Engineer: The target is an effector-associated domain-containing protein from Caldilineaceae, possibly just one domain of it, and the design is a 67-residue minibinder.

Target sequence: MSNKRLANIPDGPNTRTTRPLAGRQFAALMDALCATFSFEEIRSLAREGLGIEPDDIAAGVNRRQYVFELLVWCERGAHMQEFVAAALAAKPDATELAALAEQLGFAGNAGTPG

Starting binder: LSKSFLRKLKEAAKVKSKIPSPSAFFNYFFRNYGDDSDNGEDFYNAYVLAENDPKKFEELIAEAAAA

This is the structural model for those sequences.
Amino acid sequence: MSNKRLANIPDGPNTRTTRPLAGRQFAALMDALCATFSFEEIRSLAREGLGIEPDDIAAGVNRRQYVFELLVWCERGAHMQEFVAAALAAKPDATELAALAEQLGFAGNAGTPG
Amino acid sequence: LSKSFLRKLKEAAKVKSKIPSPSAFFNYFFRNYGDDSDNGEDFYNAYVLAENDPKKFEELIAEAAAA
Repeated sequence: MSNKRLANIPDGPNTRTTRPLAGRQFAALMDALCATFSFEEIRSLAREGLGIEPDDIAAGVNRRQYVFELLVWCERGAHMQEFVAAALAAKPDATELAALAEQLGFAGNAGTPG
Repeated sequence: LSKSFLRKLKEAAKVKSKIPSPSAFFNYFFRNYGDDSDNGEDFYNAYVLAENDPKKFEELIAEAAAA
């Protein structure tokens, strides 16, 4: 029951998401964000939620590629929990995104990593 | 990998010689074939391959082109 494919980081709520997402999980997150936010909302989310200029990171002219590029950056920099938390704060009614975030472990405490 | 993803990759591979960089080719591939909700997992896994093991990504491209 517990410990499925967990190396050194069992269910740790304050751990940044440093492990890569499984491809299915990444794709689901990309799709949920695209279903929840318009292109301009994604840009605002990155600016306001992460404090970055998303156009410096992502060049995609379609929303899906843009989101893909942002999520890759978030994954490499351990910003995924921060980005997902910002997204949920922006649209608390996004049931699909909230359910996915819980499934991925992002819905837990986003406190300061040690 | 799904058959629809491999079909898309085979079509994109026709221009691979014009885009020798694996990461540049992946960006072209996603840009032209990734704008739907299908194959997202396959696209991510191919991205990871292009970044972490580009020789295997080149092999995947060649296999798709030959199929």

What does the site look like?

Analyst: It is mostly helical, with a hydrophobic patch at target Phe26, Phe68 and Val72. Around that lie Gly23, Arg24, Arg64, Gln65, Glu69, Glu75 and Arg76, and a loop from Ala59 to Asn62. Binder Phe26, Phe30, Tyr44 and Tyr47 all meet target Phe68. Every structure and outcome here comes from computation, not from measurement.

Engineer: Take a mutant of the starting binder with glutamate in place of Asn27, leucine in place of Phe30 and glutamine in place of Glu41.

Analyst: It is predicted to bind worse. In the binder's second helix, Asn27 hydrogen-bonds to target Gln65, and Phe30 rests against Gln65 and Phe68. In its third, Glu41 lies against target Gly23 and Arg24. The mutant has no reliable placement, and the three effects can't be separated.

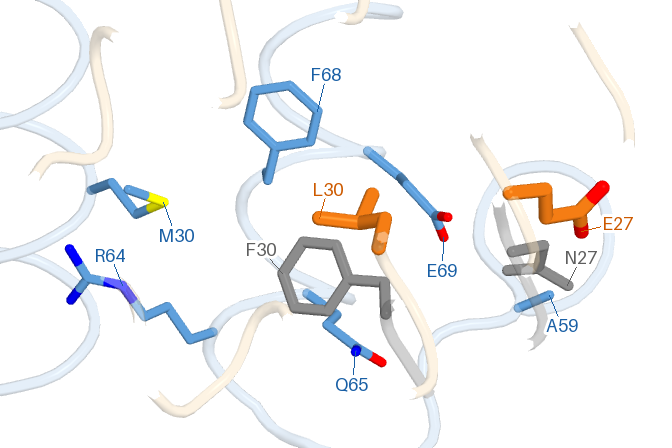
Binder Phe30 to leucine and Asn27 to glutamate near target Gln65, Phe68 and Glu69, with old side chains gray, new ones orange and target residues blue. Each close-up shows one of several predicted models, with close polar atoms joined by dashes; the text goes by what most predictions agree on, which may be fewer bonds.

Engineer: What about glutamine in place of Asn27, phenylalanine in place of Glu41 and histidine in place of Tyr44?

Analyst: Predicted binding is worse, and the pose is uncertain. Binder Tyr44 touches target Gly23, Phe26 and Phe68 while hydrogen-bonding to Glu75. A smaller, more polar histidine may not cover that span, though either other mutation could be responsible.

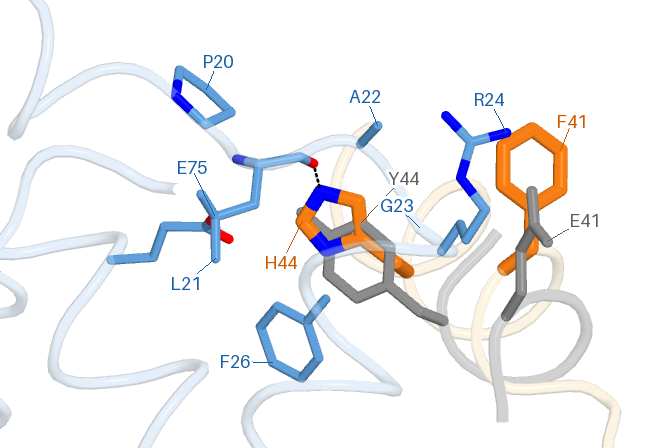
Binder Tyr44 to histidine and Glu41 to phenylalanine, with target Gly23, Arg24, Phe26 and Glu75.

Engineer: And phenylalanine in place of Ile19?

Analyst: That is expected to bind worse, with no dependable pose. Ile19 sits in a binder loop without lasting target contact, so the contacts don't explain it.

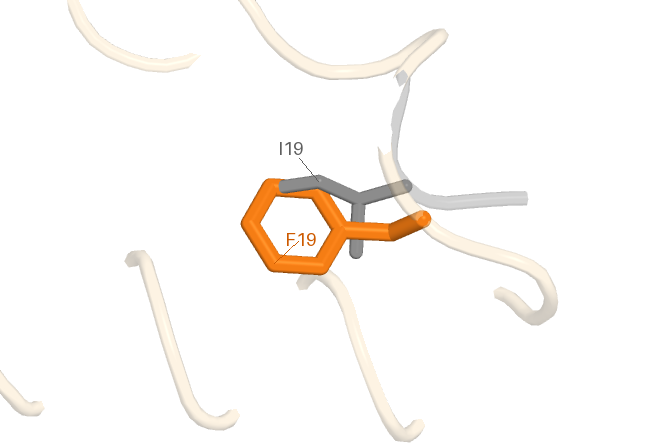
Binder Ile19 to phenylalanine, with no target residue near enough to draw.

Engineer: How does leucine in place of Tyr44 fare?

Analyst: The prediction is worse binding, with no clear docking position. Leucine is hydrophobic, but has neither the ring that meets target Phe26 and Phe68 nor a hydroxyl for Glu75. I infer that hydrophobicity alone isn't enough here.

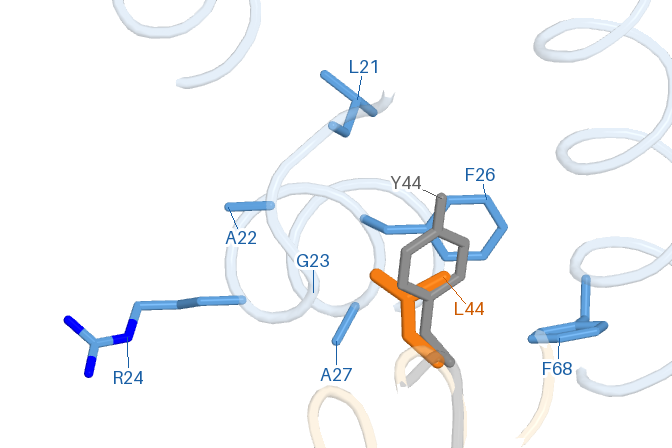
Binder Tyr44 to leucine, overlaid on the earlier pose, with target Gly23, Phe26 and Phe68.

Engineer: Suppose the binder has proline in place of Asp38 and glutamine in place of Glu41.

Analyst: It is predicted to bind worse, and its placement is unresolved. Asp38, early in the third helix, only grazes target Arg64, while Glu41 adjoins Arg24. Losing two acids near arginines might weaken attraction, or proline might disturb the backbone.

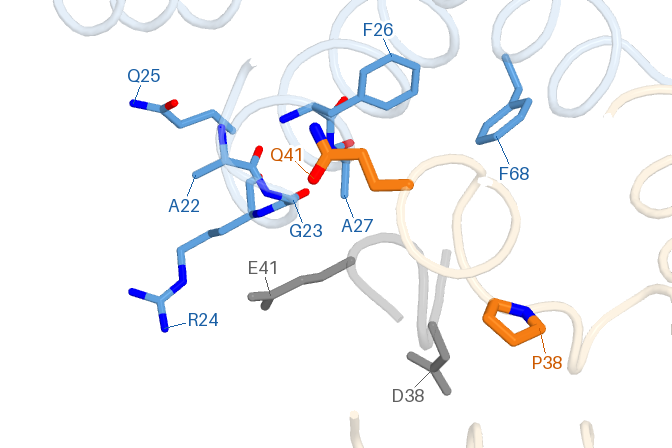
Binder Glu41 to glutamine and Asp38 to proline, overlaid on the earlier pose, with target Gly23, Arg24 and Ala27.

Engineer: What happens with methionine in place of Tyr47?

Analyst: Predicted binding is about the same, so the starting design remains the current lead. Methionine keeps the contacts with target Phe68 and Val72, suggesting that a flexible hydrophobic chain can replace this ring. Elsewhere, binder Phe30 and Arg31 gain backbone hydrogen bonds to target Gln65, while binder Gly34 loses its bond to target Arg64.

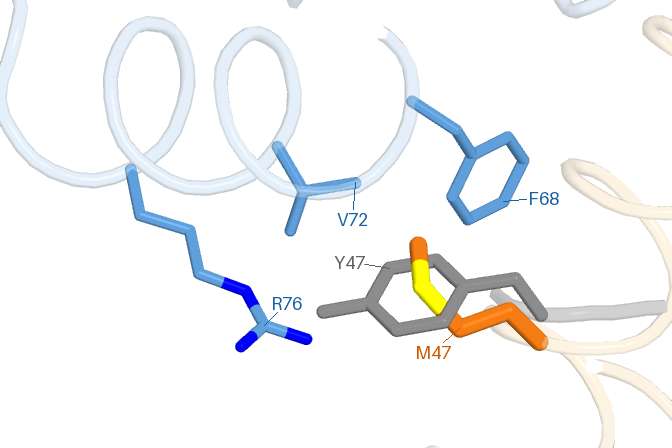
Binder Tyr47 to methionine, with target Phe68, Val72 and Arg76.

Engineer: And methionine in place of Arg31?

Analyst: This mutant is expected to bind worse and has no well-defined pose. Arg31, in the second helix, only brushes target Val61, Asn62 and Gln65. Such an edge position may prefer a polar tip, but those faint contacts explain little.

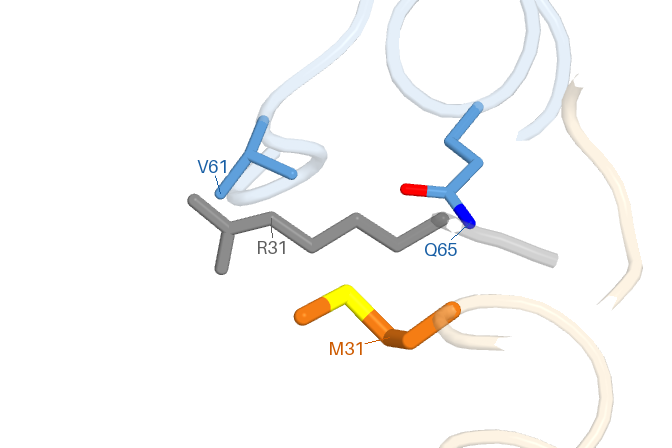
Binder Arg31 to methionine, with target Val61 and Gln65.

Engineer: What does lysine in place of Glu41 do?

Analyst: It makes predicted binding worse and leaves the pose in doubt. A long, positive side chain replaces an acid beside target Arg24, so repulsion is a plausible cause.

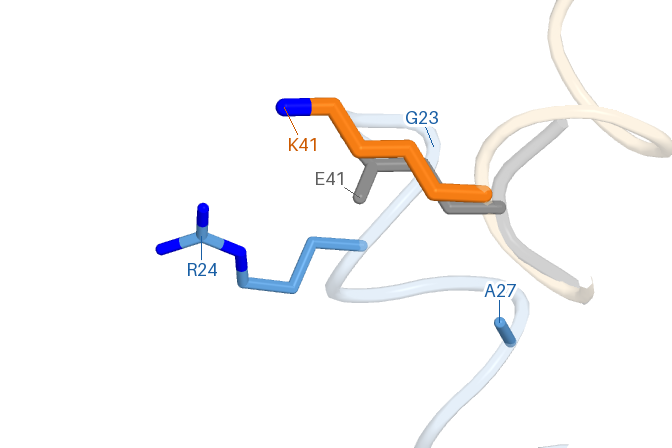
Binder Glu41 to lysine, overlaid on the earlier pose, with target Gly23, Arg24 and Ala27.

Engineer: Consider lysine in place of Arg31, with phenylalanine in place of both Tyr44 and Tyr47.

Analyst: Together they are predicted to bind worse, without a trustworthy pose. The charge at binder position 31 and both rings survive, but the hydroxyls go. Losing Tyr44's bond to target Glu75 is one candidate cause, though it isn't isolated.

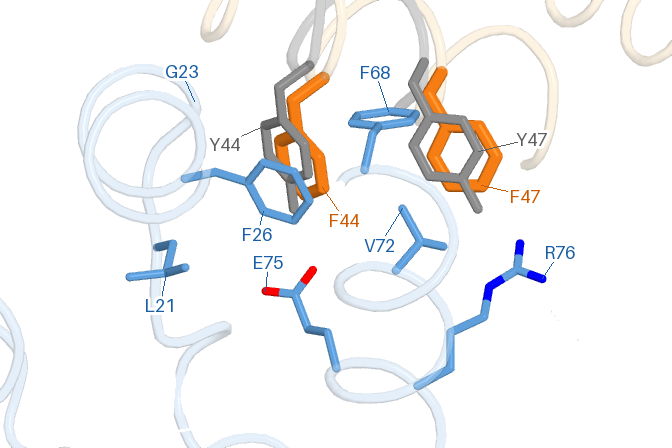
Binder Tyr44 and Tyr47 to phenylalanine, with target Phe26, Phe68, Val72 and Glu75.

Engineer: How about arginine in place of Asn27, glutamine in place of Arg31 and alanine in place of Glu41?

Analyst: This mutant is predicted to bind better, and it becomes the current lead. Where Asn27 bonded to target Gln65, Arg27 makes a backbone hydrogen bond to it and adds a salt bridge with Glu69. Binder Gln31 settles against target Val61, which arginine only skimmed. Ala41 keeps the contact with target Gly23 and Arg24, so an acid isn't required there. The salt bridge is an appealing explanation, but the gain belongs to the trio.

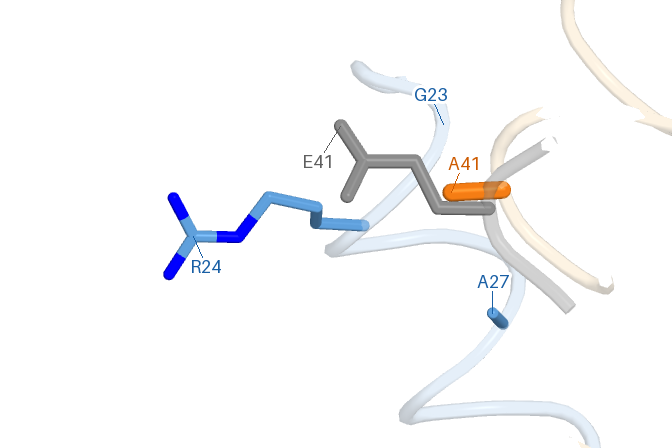
Binder Glu41 to alanine, with target Gly23, Arg24 and Ala27.

Engineer: On that lead, what about proline in place of Ala41 and threonine in place of Asn45?

Analyst: The predicted binding is far worse, with no settled placement. Ala41 lies against target Gly23 and Arg24, and Asn45 just reaches Gly23. Proline lacks a backbone amide hydrogen and threonine is branched near the backbone, so either could distort the binder's third helix.

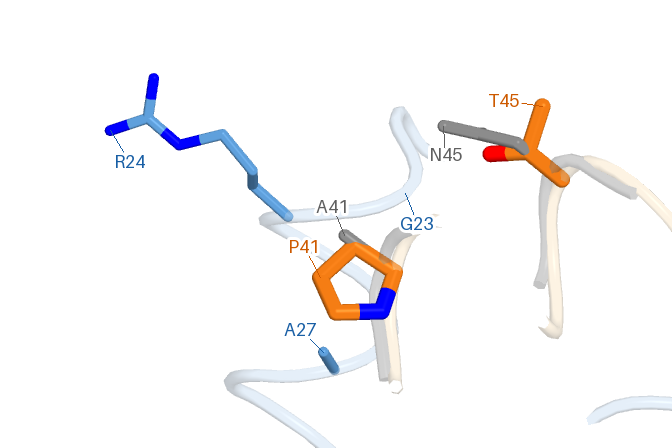
Binder Ala41 to proline and Asn45 to threonine, overlaid on the earlier pose, with target Gly23, Arg24 and Ala27.

Engineer: And serine in place of Tyr44, with arginine in place of Glu51?

Analyst: That pair is expected to bind worse, and the pose is unclear. Serine is probably too short to fill Tyr44's space or reach target Glu75. Binder Glu51, further along the third helix, forms a salt bridge with target Arg76, which arginine could repel instead.

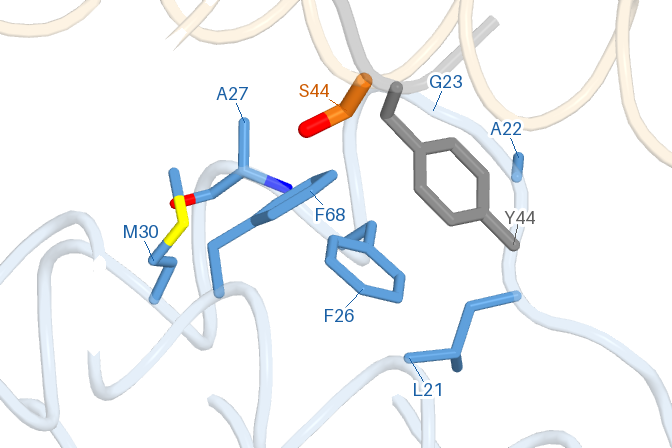
Binder Tyr44 to serine, with target Gly23, Phe26 and Phe68.

Engineer: Take glutamate in place of Arg27, alanine in place of Gly34 and leucine in place of Ser37.

Analyst: The mutant is predicted to bind far worse and can't be placed reliably. Glutamate puts an acid where arginine paired with target Glu69. Alanine may strain the binder loop where Gly34 makes a backbone hydrogen bond to target Arg64. Leucine adds bulk where Ser37 lightly touches target Asp31 and Arg64. Any of these could contribute.

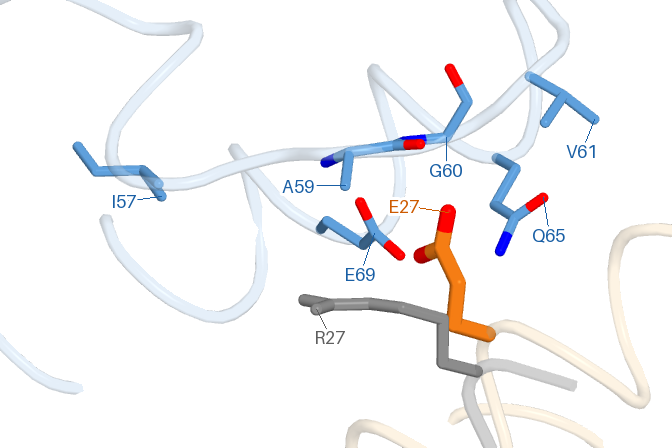
Binder Arg27 to glutamate, overlaid on the earlier pose, with target Ala59, Gln65 and Glu69.

Engineer: What of isoleucine in place of Phe43, phenylalanine in place of Tyr44 and arginine in place of Glu51?

Analyst: Far worse binding is predicted, with no convincing pose. The binder's third helix gives up Phe43's ring against target Phe68, the hydroxyl that bonds to Glu75 and the acid that pairs with Arg76. Their shares of the loss are unknown.

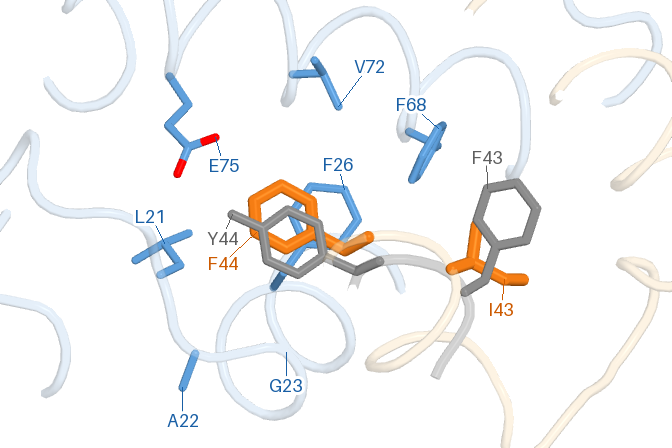
Binder Tyr44 to phenylalanine and Phe43 to isoleucine, with target Phe26, Phe68 and Glu75.

Engineer: How do glutamine in place of Asp35 and proline in place of Ser37 fare?

Analyst: They are predicted to bind better, and this mutant is now the current lead. Asp35, in a binder loop, hardly reaches target Arg64, whereas the longer glutamine lies against it and hydrogen-bonds to Asn62. Pro37 keeps serine's slight contact with target Asp31 and Arg64. It may steady the start of the third helix, where proline often fits, but neither mutation appears alone.

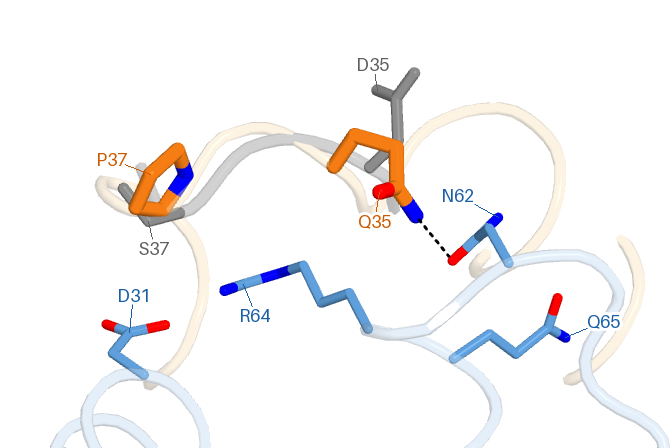
Binder Asp35 to glutamine and Ser37 to proline, with target Asp31, Asn62 and Arg64.

Engineer: What about threonine in place of Gly40 and methionine in place of Asn52?

Analyst: That mutant is expected to bind far worse, and its position is uncertain. Binder Gly40, in the third helix, passes close to target Ala27 and Arg64, so a branched side chain may not fit. Asn52 has no consistent target contact, but its mutation can't be ruled out.

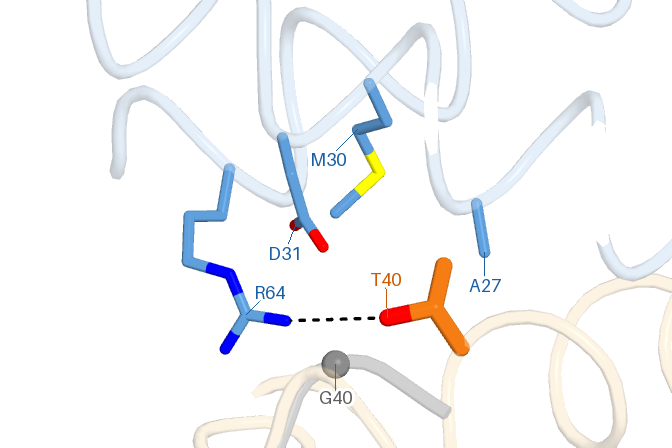
Binder Gly40 to threonine, with target Ala27, Met30, Asp31 and Arg64.

Engineer: And glutamate in place of both Gln31 and Gln35?

Analyst: Predicted binding is far worse. Binder Glu31 still meets target Val61, but Glu35 loses the hydrogen bond to Asn62 and only grazes Arg64. Glutamate resembles glutamine in shape but lacks its hydrogen-bond donor, which may matter more here than attraction to the nearby arginine.

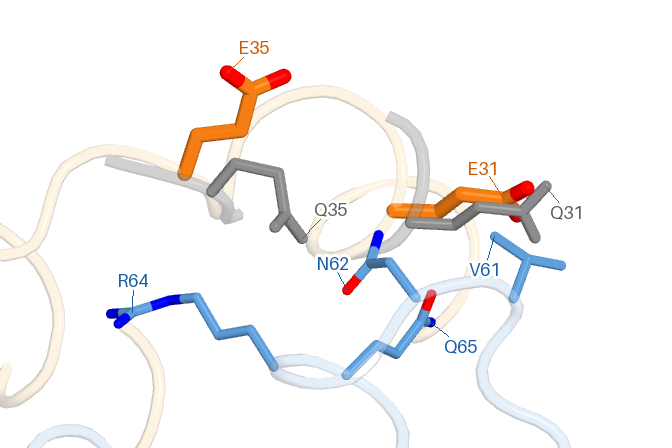
Binder Gln31 and Gln35 to glutamate, with target Val61, Asn62, Arg64 and Gln65.

Engineer: What happens with proline in place of Leu1?

Analyst: It is predicted to bind far better and becomes the current lead. Neither residue at the binder's N-terminus stays in touch with the target, so the contacts don't account for the gain.

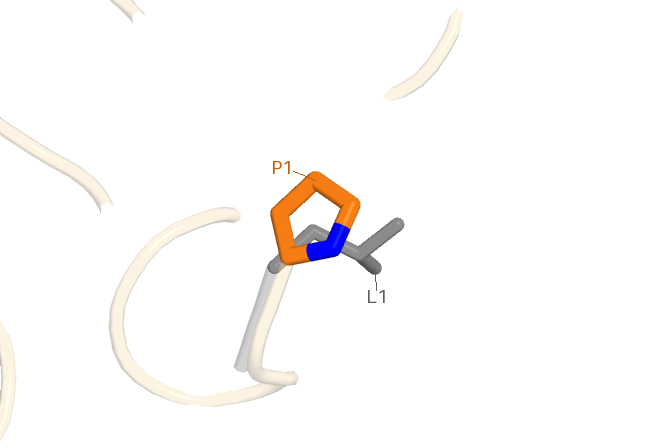
Binder Leu1 to proline, with no target residue near enough to draw.

Engineer: Which design is best overall?

Analyst: That one, which carries Pro1, Arg27, Gln31, Gln35, Pro37 and Ala41. It is predicted to bind far better than the start, with a confidently modelled interface.

Final binder: PSKSFLRKLKEAAKVKSKIPSPSAFFRYFFQNYGQDPDNGADFYNAYVLAENDPKKFEELIAEAAAA

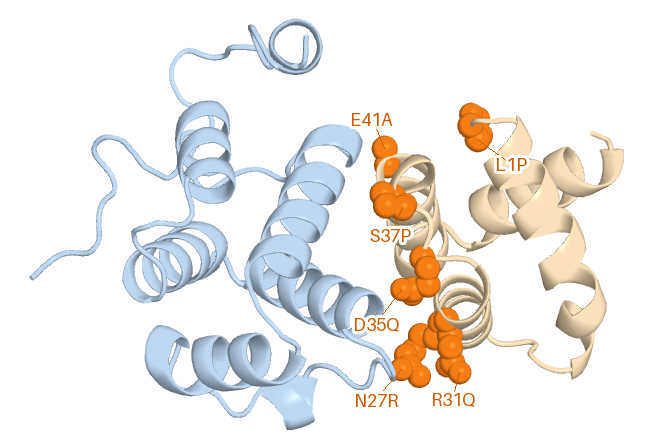
The final complex, with the target pale blue, the binder pale orange and side chains that differ from the start as orange spheres.

Engineer: So what does this target want from a binder?

Analyst: The predictions favor a hydrophobic cluster around target Phe68, supplied by binder Phe26, Phe30, Tyr44 and Tyr47. Position 47 tolerates methionine. Position 44 seems to need tyrosine, with its ring against target Phe26 and Phe68 and its hydroxyl at Glu75, although only leucine appears there as a lone mutation.

Around that cluster, they favor binder Arg27, which in the final design pairs with target Glu69 and hydrogen-bonds to the backbone of Ala59. They also favor neutral glutamines at binder positions 31 and 35 for target Val61, Asn62 and Arg64, a small alanine at 41, and glycines left at 34 and 40. Support for these comes from combined mutations, while the benefit of Pro1 is isolated but unexplained.

The predictions argue against lysine at binder position 41, methionine at 31 and phenylalanine at 19. With less certainty, they discourage acids at 27, 31 and 35, arginine at 51, and proline or threonine where the third helix passes close to target Gly23 and Ala27.